A tryptophan, broad and aromatic, sits at the end of a helix in the KH-like domain of the GTPase Der from Trichodesmium erythraeum. That helix also carries glutamates and valines and, with a neighbouring helix, forms the site for this antibody Fv design. All structures and binding effects here come from prediction, not laboratory measurement.

Target: RRVTTSVINEVLEEAISWNSPPTNRQGRQGKIYYGTQVTSKPPTIALFVNDPKRFPENYRRYIQSQFRQHLGFTGTPIRLLWRGKK

Starting antibody: VH: QVQLVESGGGVVRPGRSLRLSCAASGFTFSSYPMNWVRQAPGKGLEWVAYIMKKTGPKYYRDSVKGRFTISRDDSKNTLYLQMNSLRTEDTAVYYCARYSKYRNDDGYYTYALAVWGLGTTVTVSS VL: DIVMTQSPLSLSVTPGEPASISCRSSQSVVNPLGYNYLDWYLQKPGHSPQLLIYLASNRASGVPDRFSGSGSGTEYTLKISRVEAEDVGVYYCMQRLELPFTFGQGTKLEIK

Here is the predicted structure of the unmutated complex.
Amino acid sequence: RRVTTSVINEVLEEAISWNSPPTNRQGRQGKIYYGTQVTSKPPTIALFVNDPKRFPENYRRYIQSQFRQHLGFTGTPIRLLWRGKK
Amino acid sequence: QVQLVESGGGVVRPGRSLRLSCAASGFTFSSYPMNWVRQAPGKGLEWVAYIMKKTGPKYYRDSVKGRFTISRDDSKNTLYLQMNSLRTEDTAVYYCARYSKYRNDDGYYTYALAVWGLGTTVTVSS
Amino acid sequence: DIVMTQSPLSLSVTPGEPASISCRSSQSVVNPLGYNYLDWYLQKPGHSPQLLIYLASNRASGVPDRFSGSGSGTEYTLKISRVEAEDVGVYYCMQRLELPFTFGQGTKLEIK
Repeated sequence: RRVTTSVINEVLEEAISWNSPPTNRQGRQGKIYYGTQVTSKPPTIALFVNDPKRFPENYRRYIQSQFRQHLGFTGTPIRLLWRGKK
Repeated sequence: QVQLVESGGGVVRPGRSLRLSCAASGFTFSSYPMNWVRQAPGKGLEWVAYIMKKTGPKYYRDSVKGRFTISRDDSKNTLYLQMNSLRTEDTAVYYCARYSKYRNDDGYYTYALAVWGLGTTVTVSS
Repeated sequence: DIVMTQSPLSLSVTPGEPASISCRSSQSVVNPLGYNYLDWYLQKPGHSPQLLIYLASNRASGVPDRFSGSGSGTEYTLKISRVEAEDVGVYYCMQRLELPFTFGQGTKLEIK
């Protein structure tokens, strides 16, 4: 099953507005620039970020839960790839 | 003053349609996701539909899916609920509701349904 | 869907006495960040619902401190330390962890 990039990024924007990424000890915050679906079997969304190391496990699970619920993958595993721009 | 005022309720027979409106004032309407919640006479509260900001995704309880359409017009600060193929079990007071944003010390934000309209009554009877 | 079950469904309380209302969810309502996505509402007779408690234990603005919430996971409690006449109405818990958002059946509080 495939979802449009525009829908993915609206759900992402909403999820970030409810819970922003944490700031690390050096005062640097994770930033997610955009997401897009790269495969459909299994459903896989790539998230392009400033630095994947700035997204701890609980925050990754938070985004995954928002996508599963709001993109219509309830009960279906969804895979997230956290990719830096480098 | 933050305010939500619903309108468009009435008495109709089963199978007919109604369109509810919720006029918003006192806040930047386009910055908030919006909800419809209903309450049948003498019964509890029941969430109906949710719409994200802008033209984002819409969500419905299963019993209204395919019959109800939530929509918004940000230029008019108005939330809508188009209710088609109405059934007697849709009889209720319908509220529009907005989240208020809350922040903790760790920078976590959450929303809770803190702003409710006055409600508009829909009666579906034969 | 997450089913929310309130107990009791009706309370009759002498003014000045405490009241306690419980809410059980059919599955955990804790999000991955550790927050309890459970809110409490009061609907006074003839009025729209008003938020009392958000995230299980936080009082909404303007809510008297005689109202308190507690719990985690699947079990939550609203307490009123000393019931006043203005507390009459129907109390609802609501989960907002997962769509569809669901409410408990309500607990009607009356004054003896």

H: and L: mark the antibody's heavy and light chains, and unprefixed residues belong to the target. Numbering is sequential along each chain. Every round mutates the template, the best design so far.

Initially, CDR-H2 lies against Glu10, Val11, Glu13, Glu14 and His70, while CDR-H3 meets Trp18. CDR-L1 rests around Tyr62, and CDR-L3 hydrogen-bonds to Gln69.

Problem 1: Are H:p.Met52Arg, H:p.Gly56Tyr, L:p.Pro32Arg and L:p.Glu98Ser likely to hurt the interaction?

Solution: Yes, the predicted damage is large, and the template stays. H:Met52 normally nestles against Val11, Glu14 and His70, the H:Gly56 backbone bonds to Glu10, and L:Pro32 leans on Arg61 and Tyr62. Bulkier replacements may not fit, but the mutant cannot be placed reliably enough to tell.

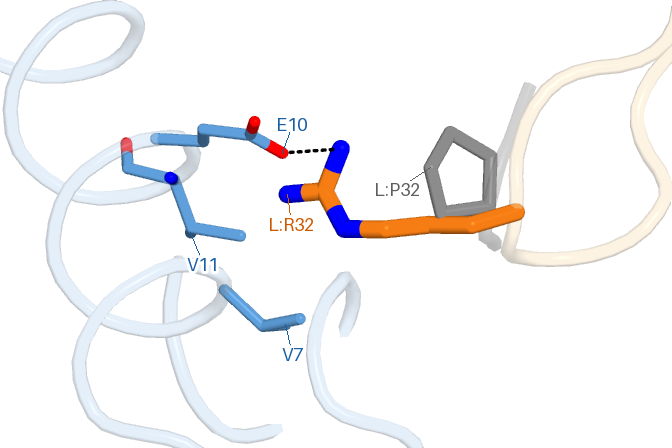
L:p.Pro32Arg, with the old binder overlaid on the new pose, the old side chain gray, the new one orange, and target Val7, Glu10 and Val11 blue. Dashes in these pictures mark polar contacts in a single prediction; the text goes by what most predictions agree on, which may be fewer bonds.

Problem 2: Would you expect H:p.Pro57His, H:p.Tyr59Ser, H:p.Tyr108Ser and H:p.Tyr111Glu to loosen the antibody's hold?

Solution: No, the modelled hold is about the same, so the template stays. The pose shifts, and H:His57 meets Val7 and Leu71 instead of Glu10. H:Ser59 preserves the hydrogen bond to the His70 backbone, and H:Glu111 still touches Trp18, though H:Tyr99 lets go. Gains and losses plausibly cancel.

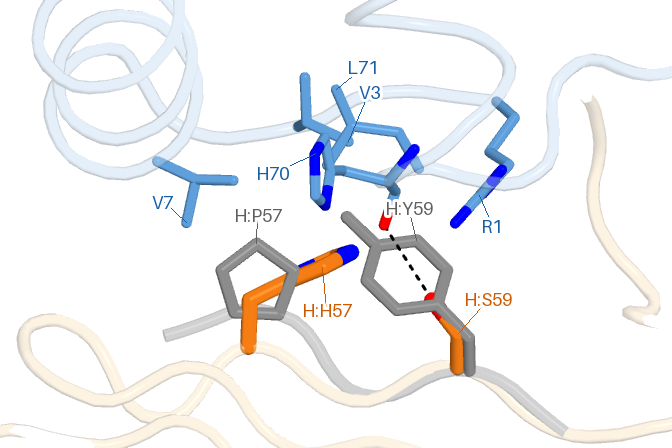
H:p.Pro57His and H:p.Tyr59Ser near Val7, His70 and Leu71, with the old binder overlaid on the new pose.

Problem 3: Would H:p.Met52Tyr, H:p.Tyr59Gln and L:p.Leu97Val strengthen the grip?

Solution: No, the predicted grip is far weaker, and nothing is kept. The mutations disturb residues resting against His70, plus one whose backbone bonds to Gln69. A rigid ring may fit poorly where flexible methionine sits, although there is no trustworthy pose to confirm it.

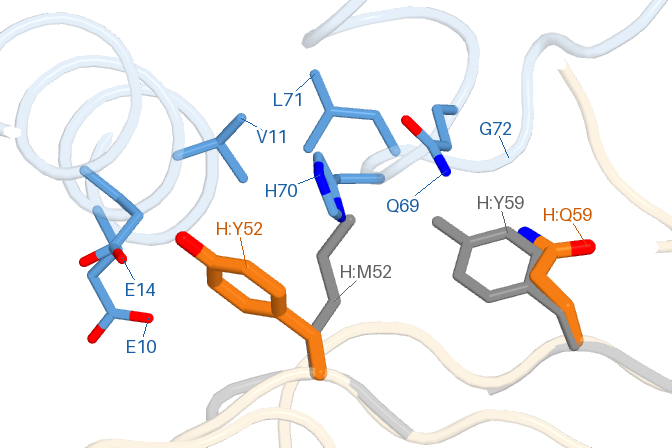
H:p.Met52Tyr and H:p.Tyr59Gln near Val11, Glu14 and His70, with the old binder overlaid on the new pose.

Problem 4: Are H:p.Tyr59Thr and H:p.Tyr109Gln likely to harm binding?

Solution: Yes, they likely do, and both are dropped. H:Thr59 loses tyrosine's hydrogen bond and packing at His70, while H:Gln109 skims the Trp18 region as before. The salt bridge from H:Lys54 to Glu13 also disappears. Shortening H:Tyr59 is the likelier cause.

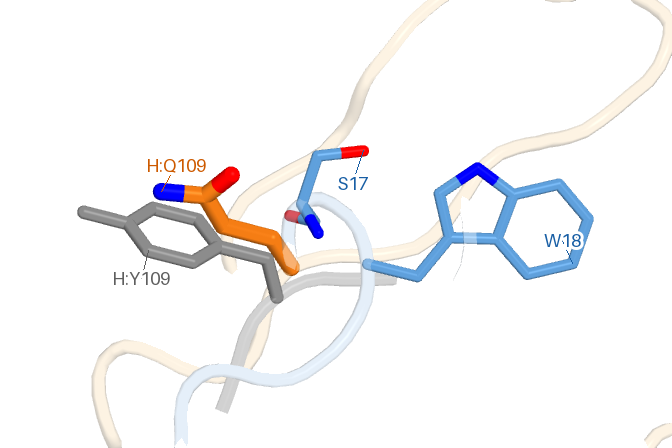
H:p.Tyr109Gln beside Ser17 and Trp18.

Problem 5: Would you expect H:p.Lys53Pro, H:p.Thr55Val and H:p.Pro57Leu to loosen the hold?

Solution: Yes, the computed hold loosens sharply, and the template stands. All the original residues lie near Glu10, but the mutant has no dependable placement. Removing one proline and adding another could reshape CDR-H2, since proline restricts the backbone and lacks an amide hydrogen to donate.

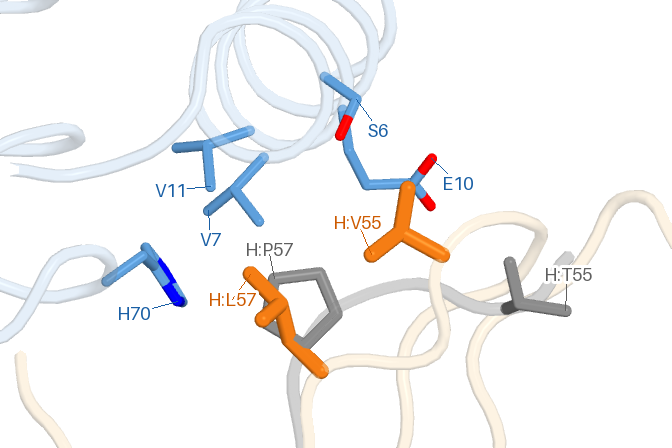
H:p.Thr55Val and H:p.Pro57Leu near Ser6, Val7 and Glu10.

Problem 6: Would H:p.Tyr59Leu, H:p.Tyr108His and L:p.Pro32Ser strengthen the grip?

Solution: No, predicted binding stays roughly level, and the template is unchanged. H:Leu59 only grazes His70, while L:Ser32 trades proline's packing for hydrogen bonds to the backbone of Asn58 and Tyr62, perhaps compensating. H:His108 comes just within reach of Ser20.

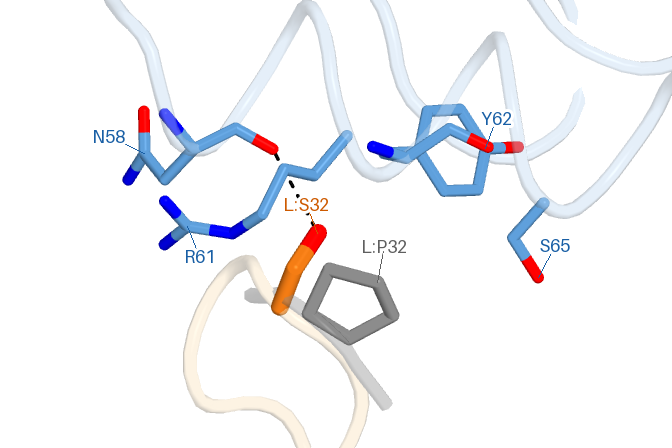
L:p.Pro32Ser among Asn58, Arg61, Tyr62 and Ser65.

Problem 7: Are H:p.Tyr32His, H:p.Thr55Val and H:p.Lys101Gln likely to hurt the interaction?

Solution: No, they are predicted to help, and this becomes the template. Where threonine only brushes Glu10, H:Val55 settles against Ser6, Val7 and Glu10, and its backbone bonds to Glu10. Swapping a hydroxyl for a methyl plausibly suits the greasy surface of Val7.

H:His32 makes no lasting contact and H:Gln101 just reaches Ser17, but either could act indirectly. Elsewhere, L:Tyr37 and L:Arg96 gain contact with Trp18.

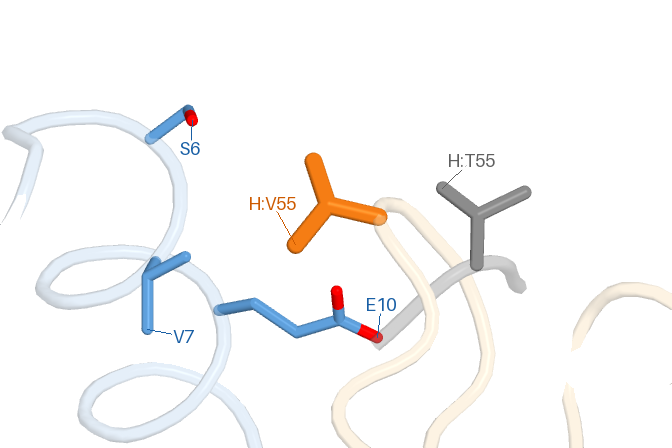
H:p.Thr55Val beside Ser6, Val7 and Glu10.

Problem 8: Would you expect H:p.Thr110Glu and L:p.Leu97Gln to loosen the hold?

Solution: Yes, the modelled hold loosens, so neither is kept. H:Glu110 gives up threonine's faint touch on Trp18, and L:Gln97 loses the backbone hydrogen bond to Gln69. Side chains can influence where their backbone sits, which may explain the broken bond.

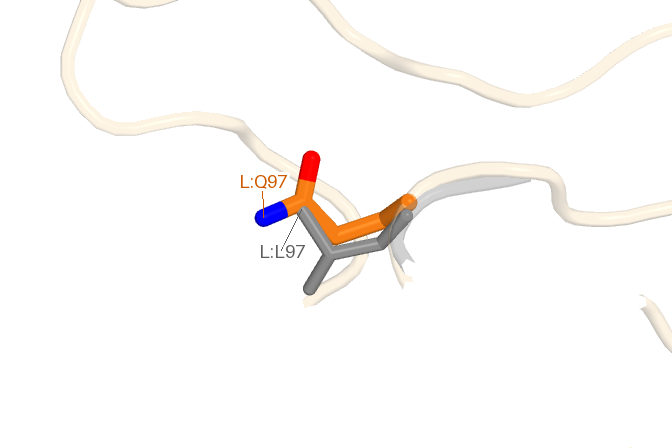
L:p.Leu97Gln, with no target residue near enough to draw.

Problem 9: Would H:p.Met52Glu, H:p.Tyr109Leu and H:p.Tyr111Trp strengthen the grip?

Solution: No, predicted binding falls steeply, and the set is discarded. H:Met52 lies against Glu10 and Glu14, so another carboxylate there would probably be repelled. Enlarging H:Tyr111 could also crowd Ser17 and Trp18. The new pose is too uncertain to test either idea.

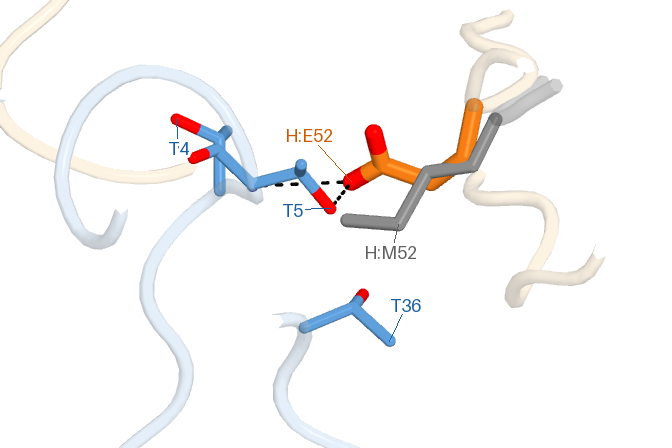
H:p.Met52Glu near Thr4, Thr5 and Thr36, with the old binder overlaid on the new pose.

Problem 10: Are H:p.Pro57Leu, H:p.Asn104Tyr, H:p.Asp105Ser and H:p.Asp106Gly likely to harm binding?

Solution: No, a slight gain is predicted, and all join the template. H:Leu57 exchanges proline's contact with Glu10 for Val7, a natural hydrophobic partner. The mutated CDR-H3 positions have no stable contacts before or after, though shedding negative charge might help near an acidic helix.

Both H:Val55 and H:Leu57 are now accommodated, which casts suspicion on H:p.Lys53Pro in round 5.

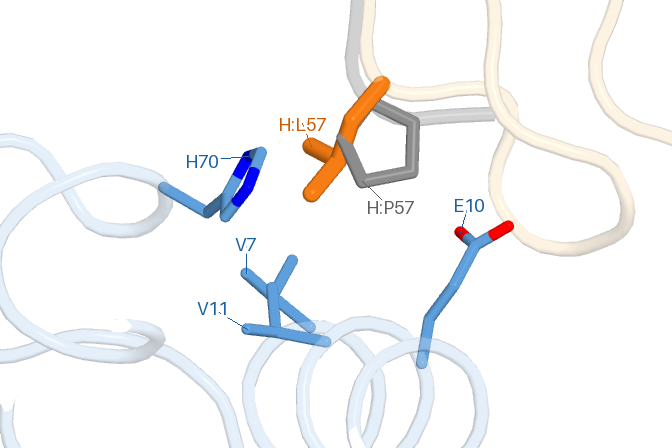
H:p.Pro57Leu near Val7, Glu10, Val11 and His70.

Problem 11: Would you expect H:p.Lys53Gly, H:p.Ala112Phe and L:p.Val29Leu to loosen the hold?

Solution: Yes, the computed hold weakens, and the template stays. H:Gly53 loses lysine's backbone bond to Glu10, and H:Met52 slips off Val11. Neither H:Phe112 nor L:Leu29 engages the target. Glycine may leave CDR-H2 too flexible to hold its shape.

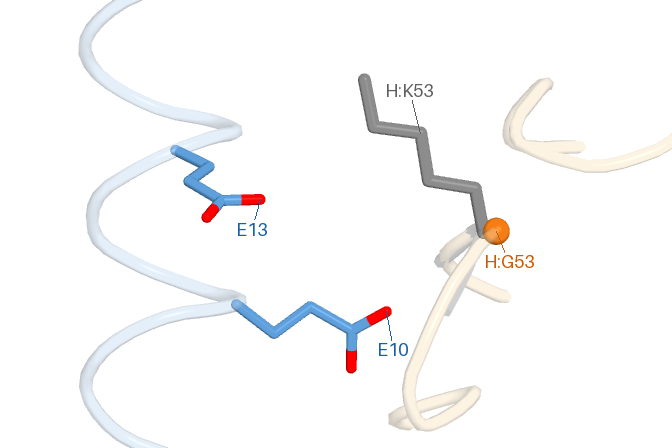
H:p.Lys53Gly beside Glu10 and Glu13.

Problem 12: Would H:p.Ala112Phe and H:p.Ala114Ser strengthen the grip?

Solution: Yes, predicted binding strengthens, and both enter the template. This time H:Phe112 reaches Trp18, which alanine does not. H:Thr110 also closes in on that ring as H:Tyr111 withdraws. Aromatic packing is an appealing explanation, but H:Ser114, though it makes no lasting target contact, could help arrange the loop.

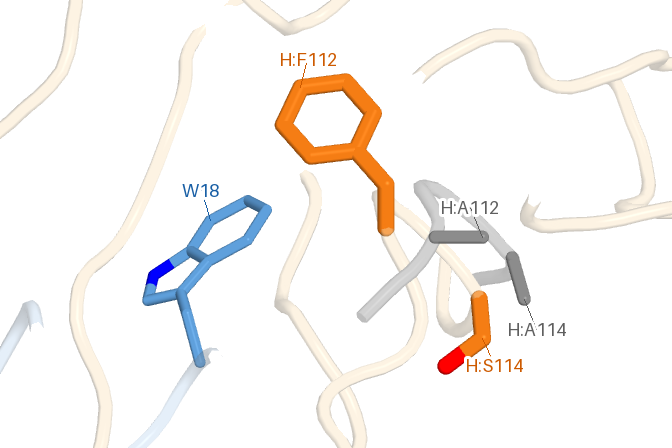
H:p.Ala112Phe and H:p.Ala114Ser with Trp18.

Problem 13: Are H:p.Met52Lys, H:p.Gly107Asp, H:p.Tyr108Glu and H:p.Tyr109Asp likely to hurt the interaction?

Solution: Yes, they are expected to hurt it, and none is retained. H:Lys52 gains a salt bridge to Glu14 and a hydrogen bond to His70, but loses methionine's contact with Val11. The new acidic stretch finds no partner, and H:Thr110 comes off Trp18. The added polar bonds apparently fail to cover the losses.

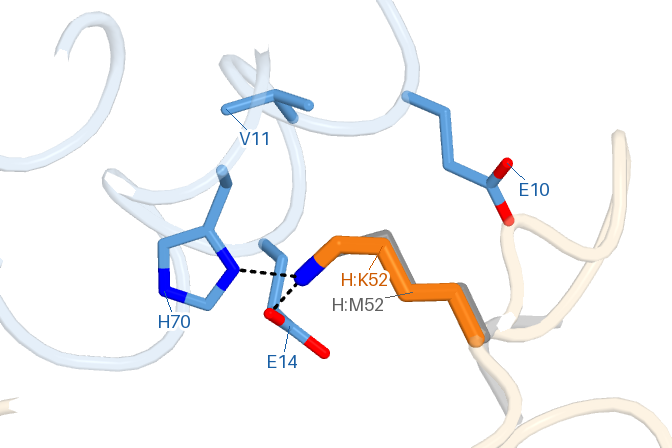
H:p.Met52Lys among Glu10, Val11, Glu14 and His70.

Problem 14: Would you expect H:p.Tyr108Ser, H:p.Thr110Ser and H:p.Phe112Ala to loosen the hold?

Solution: No, the predicted hold is essentially unchanged, and the template remains. H:Ser110 and H:Ala112 surrender packing against Trp18, but H:Tyr111 now hydrogen-bonds to Ser17, as does the H:Gly107 backbone to Ser20. CDR-H3 seems to have alternative ways of meeting this surface, so phenylalanine is not indispensable.

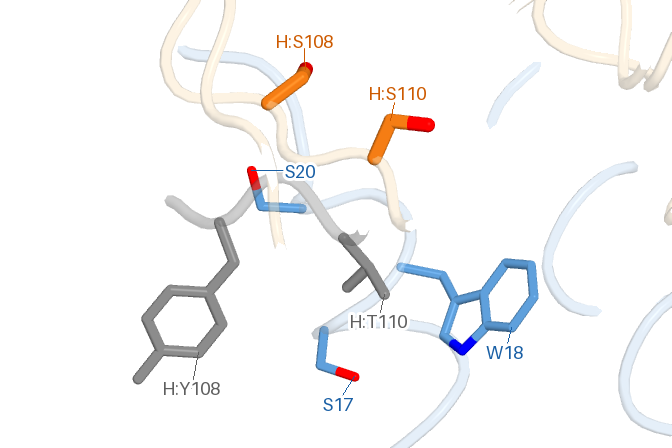
H:p.Thr110Ser and H:p.Tyr108Ser near Ser17, Trp18 and Ser20.

Problem 15: Would H:p.Tyr108Leu and L:p.Leu33Thr strengthen the grip?

Solution: No, the modelled grip weakens, and both are dropped. L:Leu33 fits among Asn19, Asn58, Tyr59 and Tyr62. The smaller threonine hydrogen-bonds to Asn19 but no longer reaches Tyr62, and L:Tyr37 loses its own bond to Asn19. H:Leu108 is as peripheral as the tyrosine it replaces, so reduced light-chain packing is the likelier cause.

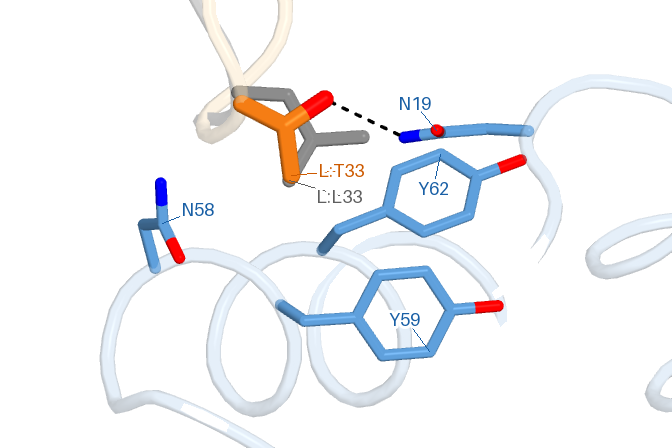
L:p.Leu33Thr among Asn19, Asn58, Tyr59 and Tyr62.

Problem 16: Are H:p.Met52Lys, H:p.Lys53Gly, H:p.Thr110Glu and H:p.Phe112Glu likely to harm binding?

Solution: Yes, the predicted harm is severe, and the template stays. The pose shifts, and although H:Lys52 again pairs with Glu14, H:Gly53 and H:Lys54 lack the former backbone bonds to Glu10. Neither new glutamate preserves the packing against Trp18, whose ring face is probably a poor partner for a carboxylate.

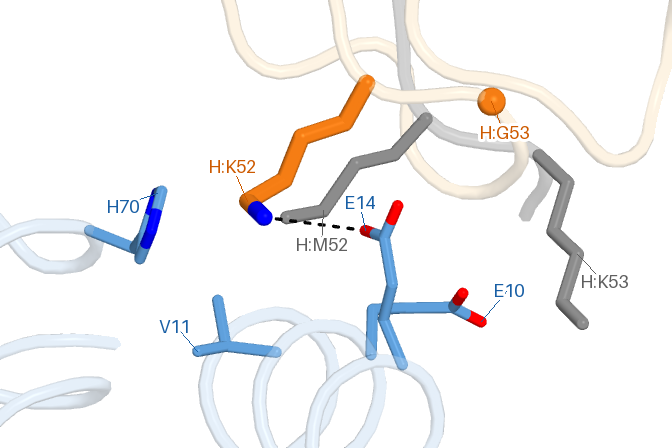
H:p.Met52Lys and H:p.Lys53Gly near Glu10, Val11, Glu14 and His70.

Problem 17: Would you expect H:p.Pro33Tyr, H:p.Met52Asn, H:p.Lys54Arg and L:p.Tyr37Ser to loosen the hold?

Solution: Yes, the computed hold is much looser, so nothing carries forward. H:Asn52 keeps only Glu10 among methionine's partners, and L:Ser37 loses the bond to Asn19. H:Tyr33 gains a hydrogen bond to Glu10 and H:Arg54 a salt bridge, yet the backbones of H:Lys53, H:Val55 and H:Gly56 release it. Side-chain bonds may be poor substitutes for that backbone cradle.

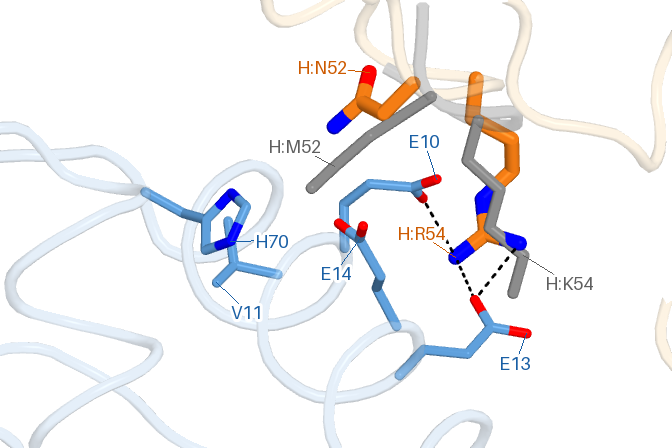
H:p.Lys54Arg and H:p.Met52Asn near Glu10, Glu13, Glu14 and His70.

Problem 18: Would H:p.Pro33Ala, H:p.Met52Phe, H:p.Val55Ala and L:p.Pro32Glu strengthen the grip?

Solution: No, the predicted grip weakens, and the template stands. H:Phe52 lies against Glu13 and Glu14, abandoning Val11 and His70, while H:Ala55 loses all of valine's contacts. Backbone bonds to Glu10 break again. L:Glu32 adds a hydrogen bond to Ser65, apparently too little to offset the disturbed CDR-H2.

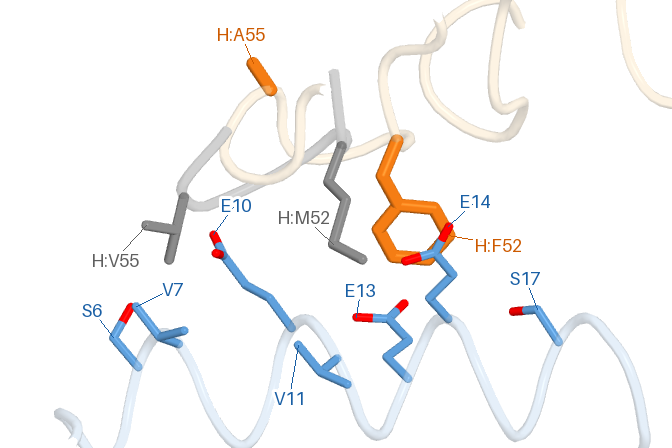
H:p.Met52Phe and H:p.Val55Ala near Val7, Glu10, Glu13 and Glu14.

The best design overall is the template from round 12. It combines H:p.Tyr32His, H:p.Thr55Val, H:p.Pro57Leu, H:p.Lys101Gln, H:p.Asn104Tyr, H:p.Asp105Ser, H:p.Asp106Gly, H:p.Ala112Phe and H:p.Ala114Ser with the original light chain. Its predicted binding is far better than the starting antibody's, with moderate confidence in the modelled interface.

Final antibody: VH: QVQLVESGGGVVRPGRSLRLSCAASGFTFSSHPMNWVRQAPGKGLEWVAYIMKKVGLKYYRDSVKGRFTISRDDSKNTLYLQMNSLRTEDTAVYYCARYSQYRYSGGYYTYFLSVWGLGTTVTVSS VL: DIVMTQSPLSLSVTPGEPASISCRSSQSVVNPLGYNYLDWYLQKPGHSPQLLIYLASNRASGVPDRFSGSGSGTEYTLKISRVEAEDVGVYYCMQRLELPFTFGQGTKLEIK

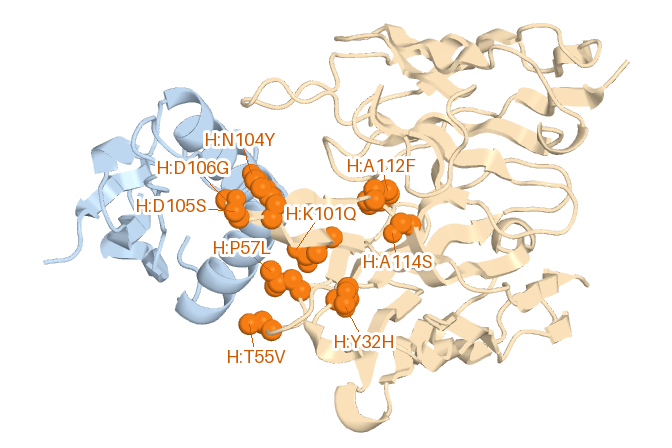
The final complex, with the target pale blue, the binder pale orange and side chains that differ from the start as orange spheres.

What does this target want? Because the mutations come in groups, each positional preference is an inference. Above all, the predictions favor a CDR-H2 that cradles Glu10 with its backbone, from H:Lys53 through H:Gly56, while H:Lys54 pairs with Glu13. Around that cradle they favor hydrophobic side chains: H:Val55 and H:Leu57 against Val7, and flexible H:Met52 against Val11 and His70. Every design replacing that methionine fares worse, whether the substitute is charged, polar or aromatic.

At Trp18, the predictions favor uncharged CDR-H3 packing, supplied by H:Tyr99, H:Thr110 and H:Phe112, though another arrangement does about as well. They also favor a leucine-sized hydrophobe at L:Leu33 reaching Tyr62, and backbone bonds from L:Leu97 and L:Leu99 to Gln69. H:Tyr59 suits His70, although designs with serine or leucine there hold level.

The changes to avoid, on these predictions, are glycine or proline in place of H:Lys53, clusters of acidic residues in CDR-H3, and new salt bridges that come at the cost of hydrophobic packing or the backbone's hold on Glu10.